Mutating a minibinder against a Burkholderia NUDIX hydrolase

The surface that the binder covered on this Burkholderia NUDIX hydrolase was built mainly from a pair of strands, the loop between them and a neighboring helix. It mixed nonpolar side chains with positively charged lysines and arginines.

The target sequence was: MKERATVLCRRDNKILLVTRARSRWALPGGTIHAGETPHEAASRELFEETRLDDLELHYAFQFGGLSKRHHVFIADVPAGRKAVASNEILRCHWFGRRKFETLAVSVPTRKIVEMVTKMGT

The starting binder, 94 residues long, was: DDYDEDDDDEDFSEEDKEELMRLLDKEVFRFGKKYFKAAAKKGSLSPSAIKEFQEADSPSDMNLLLQMYLGEEFMNIQEAMYKEIKKKFKKAKQ

Backbone model:
């Protein structure tokens, strides 16, 4: 089974999502390579997709549904840092809670965000 | 290779994936209740753990608790649950 590193970036009560052409919005992330730790993969994928680097990524939990195991990290992004769509990402954008609830997101992304919200309460 | 979206069952529509997730949540919650009952009877849970399980009212709450107390074992159990749910779901659609 493929293992994925997935990063929930937070800033000003918004979360960062990415999309490829004609795809649902998703959390940044990707496959963990042989010899990589989940943390290394999370940092690499976040930079490759959004150019965000030099962030503290805190391990949160795993999610093992829908055929992939997600190693989920949380990053609190300082004000003034910009995310720039990069690699094969068409767009990245910061979404607030209300817009997220109606946005077309992948099923794993919606579940992961729900689980993170539960941790915070 | 790193272009993978986190959308991982391409044979299923988004509506099907939503239903599969709902079914998985139901099984996780059911398993968590069974685990709690057995572990509490054995006396293997602290008083604070007992309270946490008693107050878990959603599948997401239960999922997080089961990870905390069972770790990798729960991750493997959840994977097996999903494989079985997927089989039954595909059979019911035929």
């Amino acid at each position: 089974m493929k293992e994925r590193a997935t990063v929930l970036c937070r800033r000003d009560n918004k979360i960062l999502l990415v999309t490829r052409a004609r795809s649902r919005w998703a959390l940044p992330g990707g496959t963990i390579h042989a010899g990589e730790t989940p943390h290394e993969a999370a940092s690499r994928e976040l930079f490759e997709e959004t150019r965000l680097d030099d962030l503290e990524l805190h391990y949160a939990f795993q999610f093992g549904g829908l055929s992939k195991r997600h190693h989920v990290f949380i990053a609190d992004v300082p004000a003034g840092r910009k995310a720039v769509a990069s690699n094969e990402i068409l767009r990245c954008h910061w979404f607030g809670r209300r817009k997220f609830e109606t946005l077309a997101v992948s099923v794993p992304t919606r579940k992961i965000v729900e689980m993170v919200t539960k941790m915070g309460t | 290779d790193d272009y993978d979206e986190d959308d991982d069952d391409e044979d299923f529509s988004e509506e099907d994936k939503e239903e599969l997730m709902r079914l998985l949540d139901k099984e996780v919650f059911r398993f968590g209740k069974k685990y709690f009952k057995a572990a509490a009877k054995k006396g293997s849970l602290s008083p604070s753990a007992i309270k946490e399980f008693q107050e878990a009212d959603s599948p997401s709450d239960m999922n997080l608790l089961l990870q905390m107390y069972l770790g990798e074992e729960f991750m493997n159990i959840q994977e097996a649950m999903y494989k079985e749910i997927k089989k039954k779901f595909k059979k019911a659609k035929q």

Binder helices 1 and 3 lay against the target helix running from Val107 to Met119, while binder helix 4 crossed the target's strands and loop between Gln62 and Arg69. An acidic loop at the binder's N-terminus reached toward target Arg4 and Lys68. Each mutant was made from the best design so far, called the reference, and compared with it. All structures and outcomes described here were predicted by computation, and none was measured.

The first mutant, M75F, was predicted to bind the target much more strongly than the starting design. In binder helix 4, Met75 had rested against target Gln62 and Arg69. Phe75 kept both neighbors and also reached target Gly64. Glycine leaves its backbone accessible, so a flat ring plausibly covered this spot better than a flexible chain did. Other contacts shifted too: binder Lys17 met target Leu66, and the acidic loop lost polar bonds to target Arg4 and Lys68. This mutant became the reference.

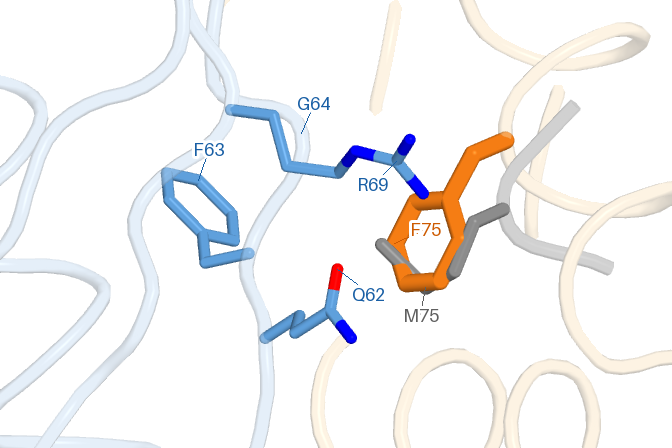
M75F is shown with the old side chain in gray, the new one in orange, and target Gln62, Phe63, Gly64 and Arg69 in blue. Here and below, any dashes link polar atoms that lie close in one sampled model; the discussion ignores those that don't recur across predictions.

When E72W was applied, predicted binding weakened sharply. Glu72, in binder helix 4, had formed a salt bridge with target Arg69, and the mutant could not be placed reliably on the target. Loss of the charge pair was a likely cause, although the bulk of tryptophan may have contributed. Glu72 was retained.

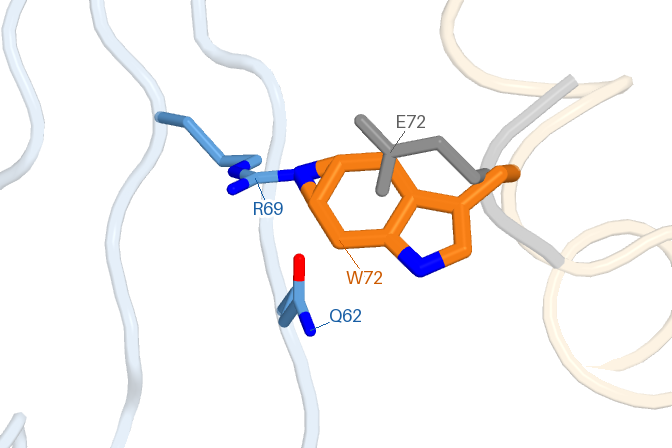
E72W is shown beside target Gln62 and Arg69.

The modelled complex of the double mutant L24F and E79R was less tight than that of the reference. In binder helix 1, Leu24 had only grazed target Gly65 and Leu66, whereas Phe24 settled against Gly65. In helix 4, Arg79 touched target Met1, as Glu79 had. Several contacts elsewhere were lost, including that of binder Lys17 with target Leu66. The cost could not be assigned to either mutation, and neither was kept.

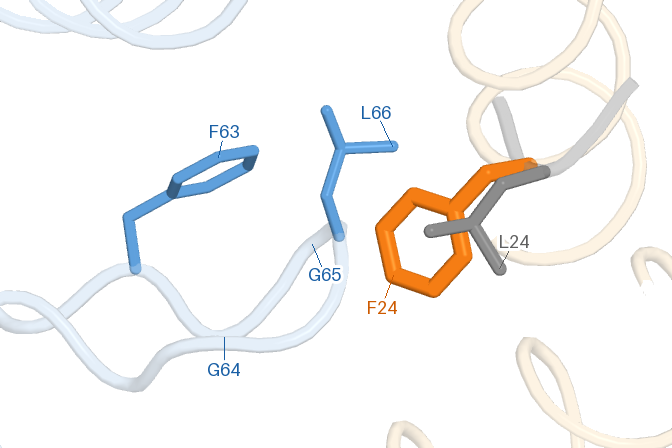
L24F is shown with target Phe63, Gly64, Gly65 and Leu66.

With L20F, the binder was expected to bind far less tightly. Leu20 in binder helix 1 had made only marginal contact with target Leu66, yet the mutant had no well-defined bound position. So small a contact did not explain the loss, though the larger ring may have disturbed the binder's own packing. The reference stood.

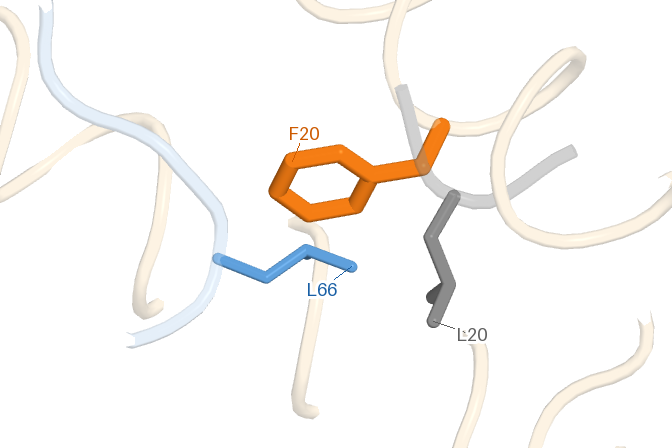
L20F is shown near target Leu66.

All told, the E5I mutant was predicted to bind about as well as the reference. Glu5 in the binder's acidic loop had hydrogen-bonded to target Ser106 and leaned on Pro108, while Ile5 merely brushed target Arg4 and Lys68. The glutamate's contacts therefore seemed to be worth little. The mutation was not adopted.

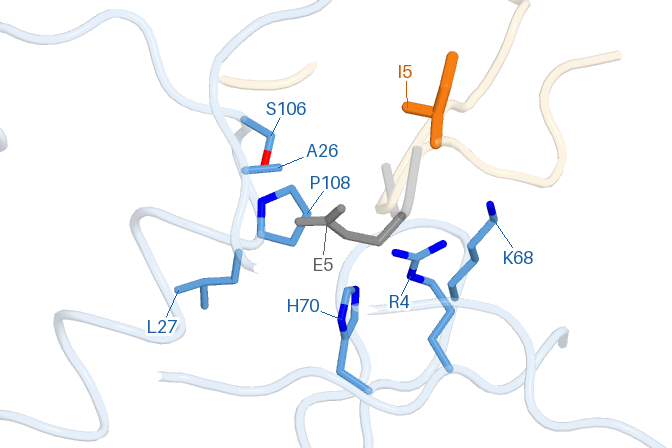
E5I is shown among target residues including Arg4, Lys68, Ser106 and Pro108.

When D1N and F75M were applied together, computed binding weakened. Binder residue 1 stayed at the fringe, trading a faint contact with target Arg20 for one with Glu88. Binder Met75 held target Gln62 but lacked the ring's contacts with Gly64 and Arg69. Since M75F alone had helped, its reversal was the likelier cause, and the reference kept Phe75.

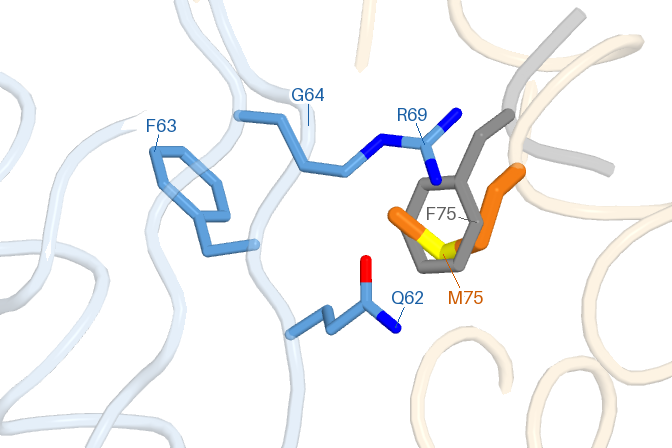
F75M is shown with target Gln62, Phe63, Gly64 and Arg69.

The complex with the F75S mutant was predicted to be far weaker than the reference complex. Where binder Phe75 had spanned target Gln62, Gly64 and Arg69, no dependable bound arrangement emerged with serine. A small polar side chain probably left this patch uncovered, and the mutation was discarded.

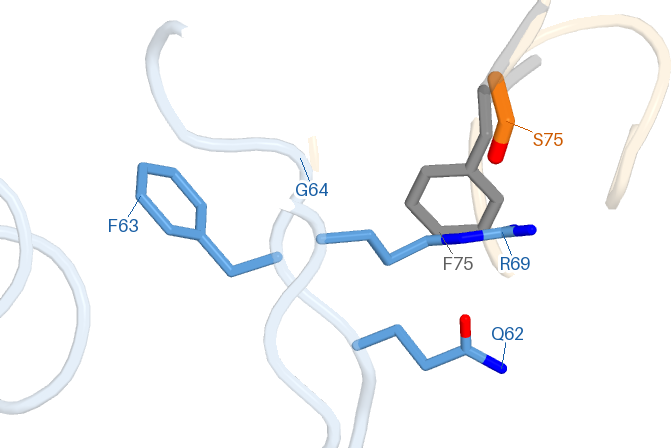
F75S, laid onto the earlier design's pose, is shown with target Gln62, Phe63, Gly64 and Arg69.

With E14D, the binder was expected to bind about as tightly as before. In binder helix 1, Asp14 preserved both the packing and the salt bridge that Glu14 had made with target Arg24. The long, flexible arginine could apparently accommodate an acid one carbon shorter. The reference was unchanged.

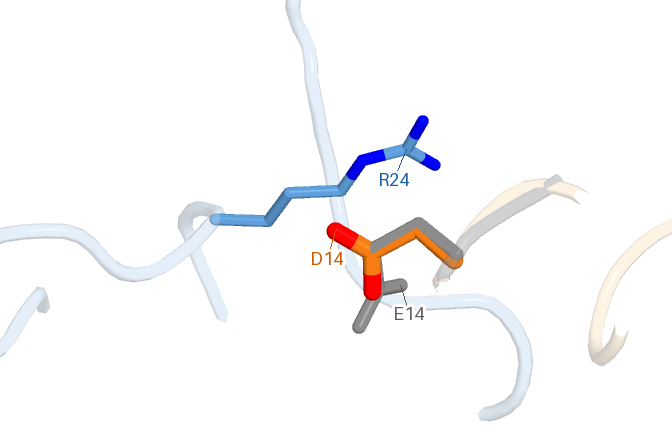
E14D is shown beside target Arg24.

Taken together, E72Q and F75M gave much weaker predicted binding. Binder Gln72 lost the salt bridge to target Arg69 and only skimmed it and Gln62, while binder Met75 again kept Gln62 alone. A new salt bridge from binder Glu79 to Arg69 did not make up the difference. The drop exceeded that of the earlier mutant containing F75M, suggesting that the charge at position 72 mattered, although E72Q was not tested alone. Both mutations were dropped.

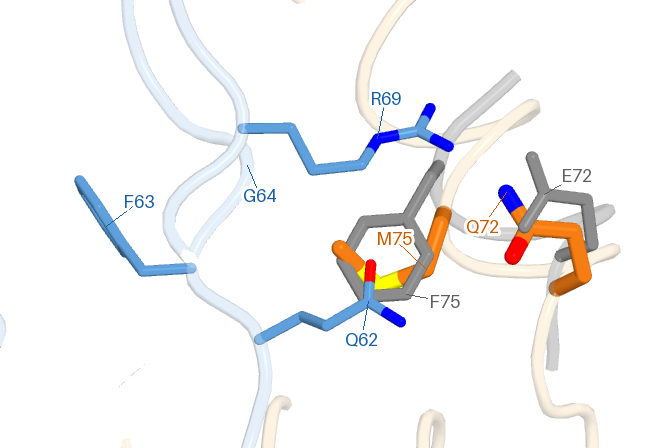
F75M and E72Q are shown with target Gln62, Phe63, Gly64 and Arg69.

When Y3R and F75E were applied, predicted binding fell steeply. Binder Tyr3 had lain loosely near target Arg4, Arg20 and Gly29, and Phe75 had covered the patch around target Gly64. The mutant's position on the target was uncertain. Removing the ring could have sufficed, as it had with serine, but an arginine among positive target residues may also have hurt. The reference remained.

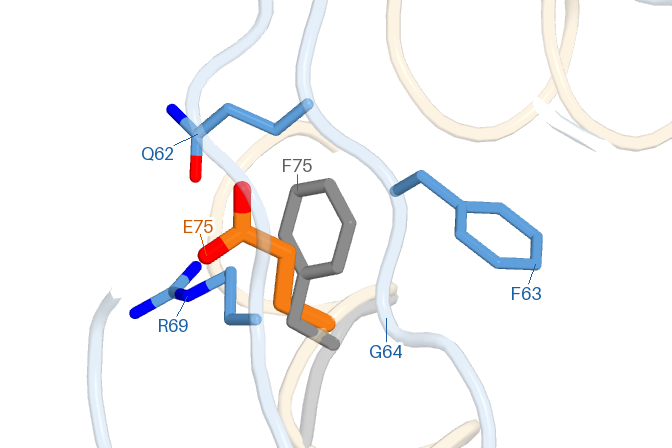
F75E, laid onto the earlier design's pose, is shown with target Gln62, Phe63, Gly64 and Arg69.

The complex carrying E18K and F75Y was computed to be far less tight than the reference, and its geometry could not be trusted. Glu18 in binder helix 1 had paired with target Arg24 and touched Val107, so lysine may have replaced attraction with repulsion. Tyrosine kept the ring at position 75 but added a hydroxyl, which needs room and a hydrogen-bond partner when buried. Either mutation could have been responsible, and neither was carried forward.

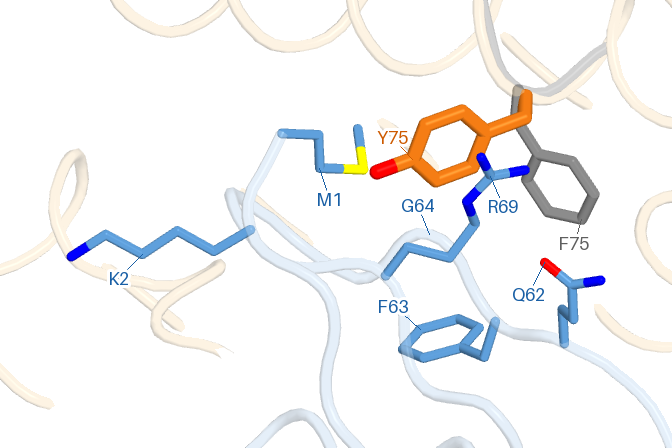
F75Y, laid onto the earlier design's pose, is shown with target residues including Met1, Gln62, Gly64 and Arg69.

With D6E and D61E, the binder was expected to bind more tightly. In the binder's loop, Asp6 had lacked a steady partner, and the longer Glu6 just reached target Lys68. In binder helix 3, Glu61 still lay against target Lys118 but lost the salt bridge that Asp61 had made. Elsewhere, binder Lys17 gained contact with target Val107, and binder Glu5 left target Pro108. These small shifts did not clearly explain the gain or single out either mutation. The double mutant became the reference.

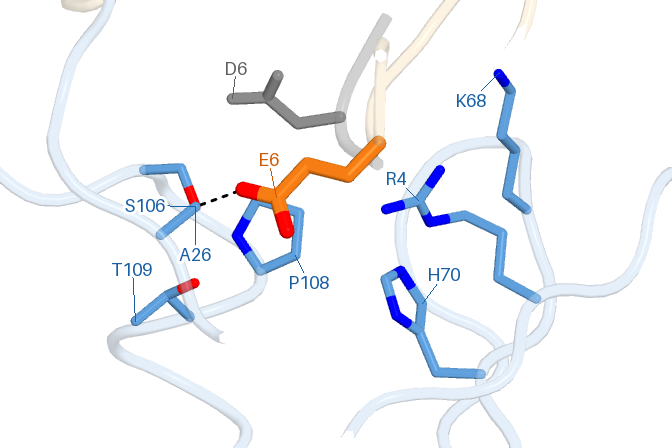
D6E is shown among target residues including Arg4, Lys68, Ser106 and Thr109.

Overall, the mutant combining E5I and E6F was predicted to bind more weakly. Both binder glutamates had lightly touched target Lys68, and neither replacement found a lasting contact. Removing two negative charges may have reduced the loop's general attraction to this positive surface. The glutamates were kept.

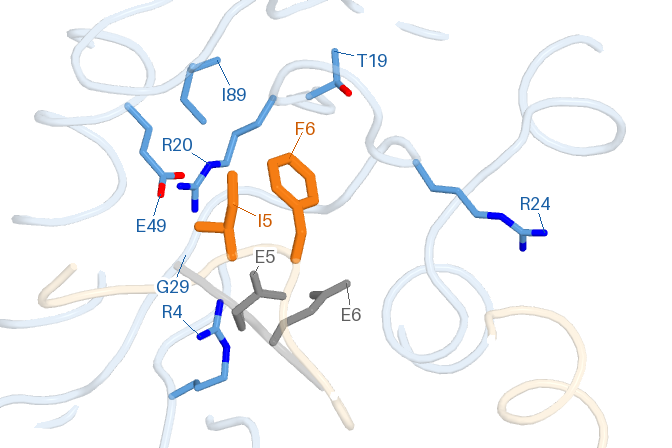
E6F and E5I are shown with the old binder laid onto the new pose, near target residues including Arg4, Arg20 and Arg24.

When Y3E and D9M were applied, predicted binding was essentially unchanged. Binder Glu3 formed a hydrogen bond to target Thr31 in place of the tyrosine's glancing contacts with Arg4 and Lys68. Binder Met9 lost the aspartate's faint contact with target Ser67. The loop's net charge was conserved, which may explain the even result. Neither mutation was adopted.

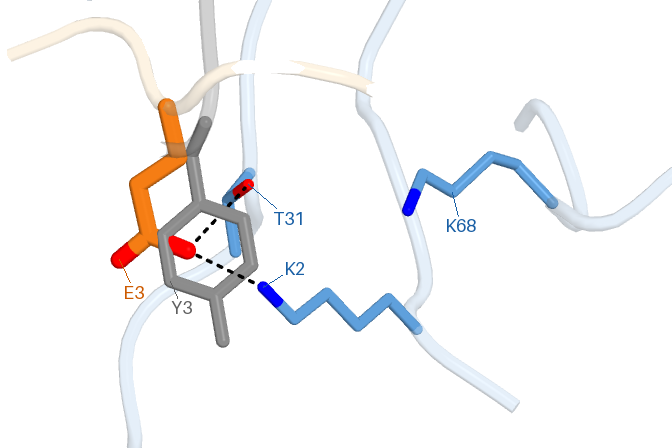
Y3E is shown with target Lys2, Thr31 and Lys68.

The modelled M21Q complex was about as tight as the reference. Met21 in binder helix 1 had nestled among target Phe63, Leu66, Val107 and Lys111, and the similarly sized glutamine kept all but Phe63. Binder Lys17 lost target Val107, but binder Leu20 closed on target Leu66 and binder Gln78 hydrogen-bonded to the backbone of target Gly64, perhaps in compensation. Met21 stayed.

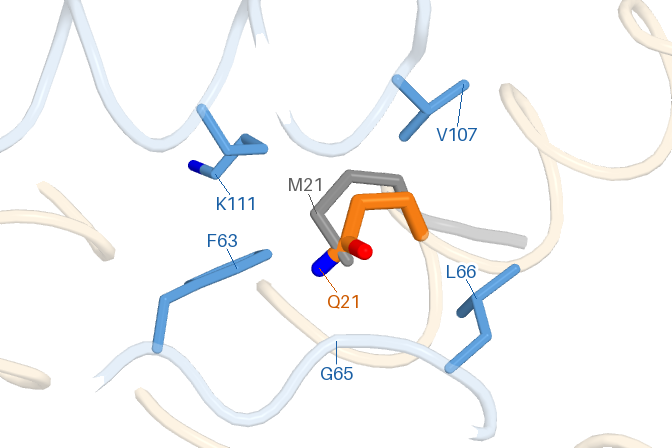
M21Q is shown with target Phe63, Gly65, Leu66, Val107 and Lys111.

With D9M alone, the binder was expected to bind about as tightly as the reference. The slight contact of binder Asp9 with target Ser67 again disappeared, while binder Ser60 gained one with target Lys118. The loop could apparently spare this one acid, but the mutation brought no advantage and was set aside.

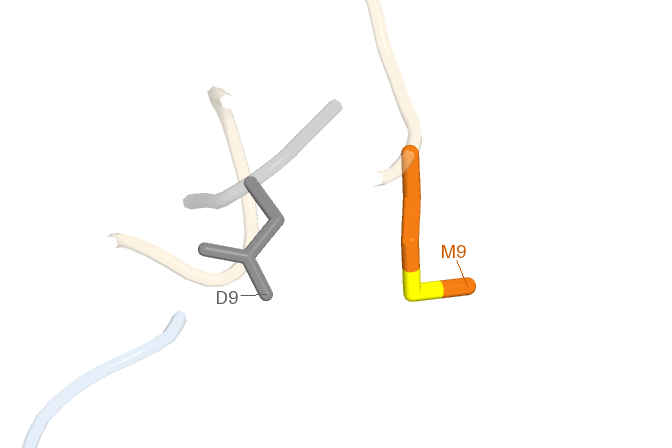
D9M is shown with the old binder laid onto the new pose, with no target residue close enough to be drawn.

On balance, the mutant with E6Y and E18W was predicted to bind much as the reference did. Binder Tyr6 lost the glutamate's light contact with target Lys68. Binder Trp18 gave up the salt bridge to target Arg24 and lay against Val107 and Arg110 instead. New packing may have offset the lost charge interactions, though the two mutations were not separated. Neither was kept.

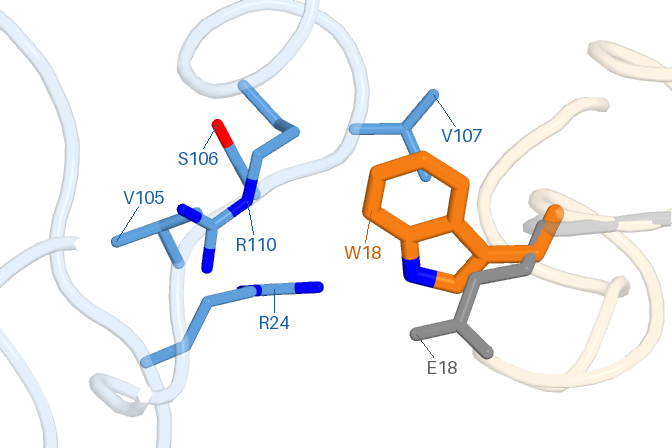
E18W is shown with target Arg24, Val105, Ser106, Val107 and Arg110.

The best design overall carried M75F, D6E and D61E. Its interface was modelled with confidence, and it was predicted to bind far more strongly than the starting design.

Its sequence was: DDYDEEDDDEDFSEEDKEELMRLLDKEVFRFGKKYFKAAAKKGSLSPSAIKEFQEADSPSEMNLLLQMYLGEEFFNIQEAMYKEIKKKFKKAKQ

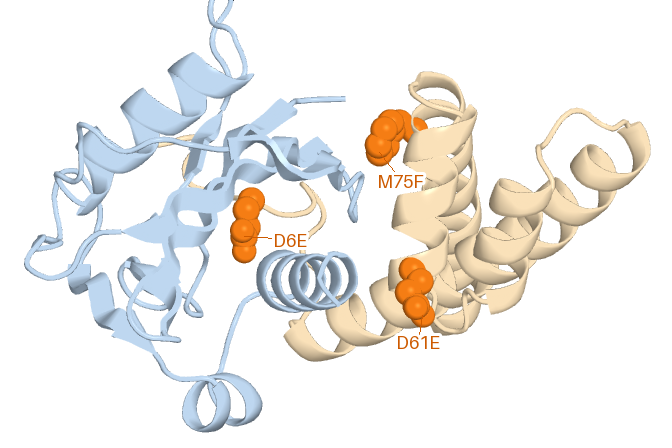
The whole final complex is shown with the target in pale blue, the binder in pale orange and the side chains that differ from the start as orange spheres.

The predictions most clearly favored two features of binder helix 4: a phenylalanine at position 75 to cover target Gln62, Gly64 and Arg69, and a glutamate at position 72 to pair with Arg69. In helix 1, they accepted either acid at position 14 opposite target Arg24, and methionine or glutamine at position 21 against target Leu66 and Val107. Binder Asp25 paired with target Lys111, and binder Leu64 covered target Phe61, Met115 and Met119, but neither position was varied. Glutamates at binder positions 6 and 61 were favored as a pair, although individual contacts of the acidic loop appeared dispensable. The predictions disfavored methionine or serine at position 75, tryptophan at 72 and phenylalanine at 20, as well as hydrophobic replacements for both acids at 5 and 6. Tyrosine or glutamate at 75, glutamine at 72, lysine at 18, phenylalanine at 24 and arginine at 3 or 79 also called for caution, though each was seen only alongside another mutation.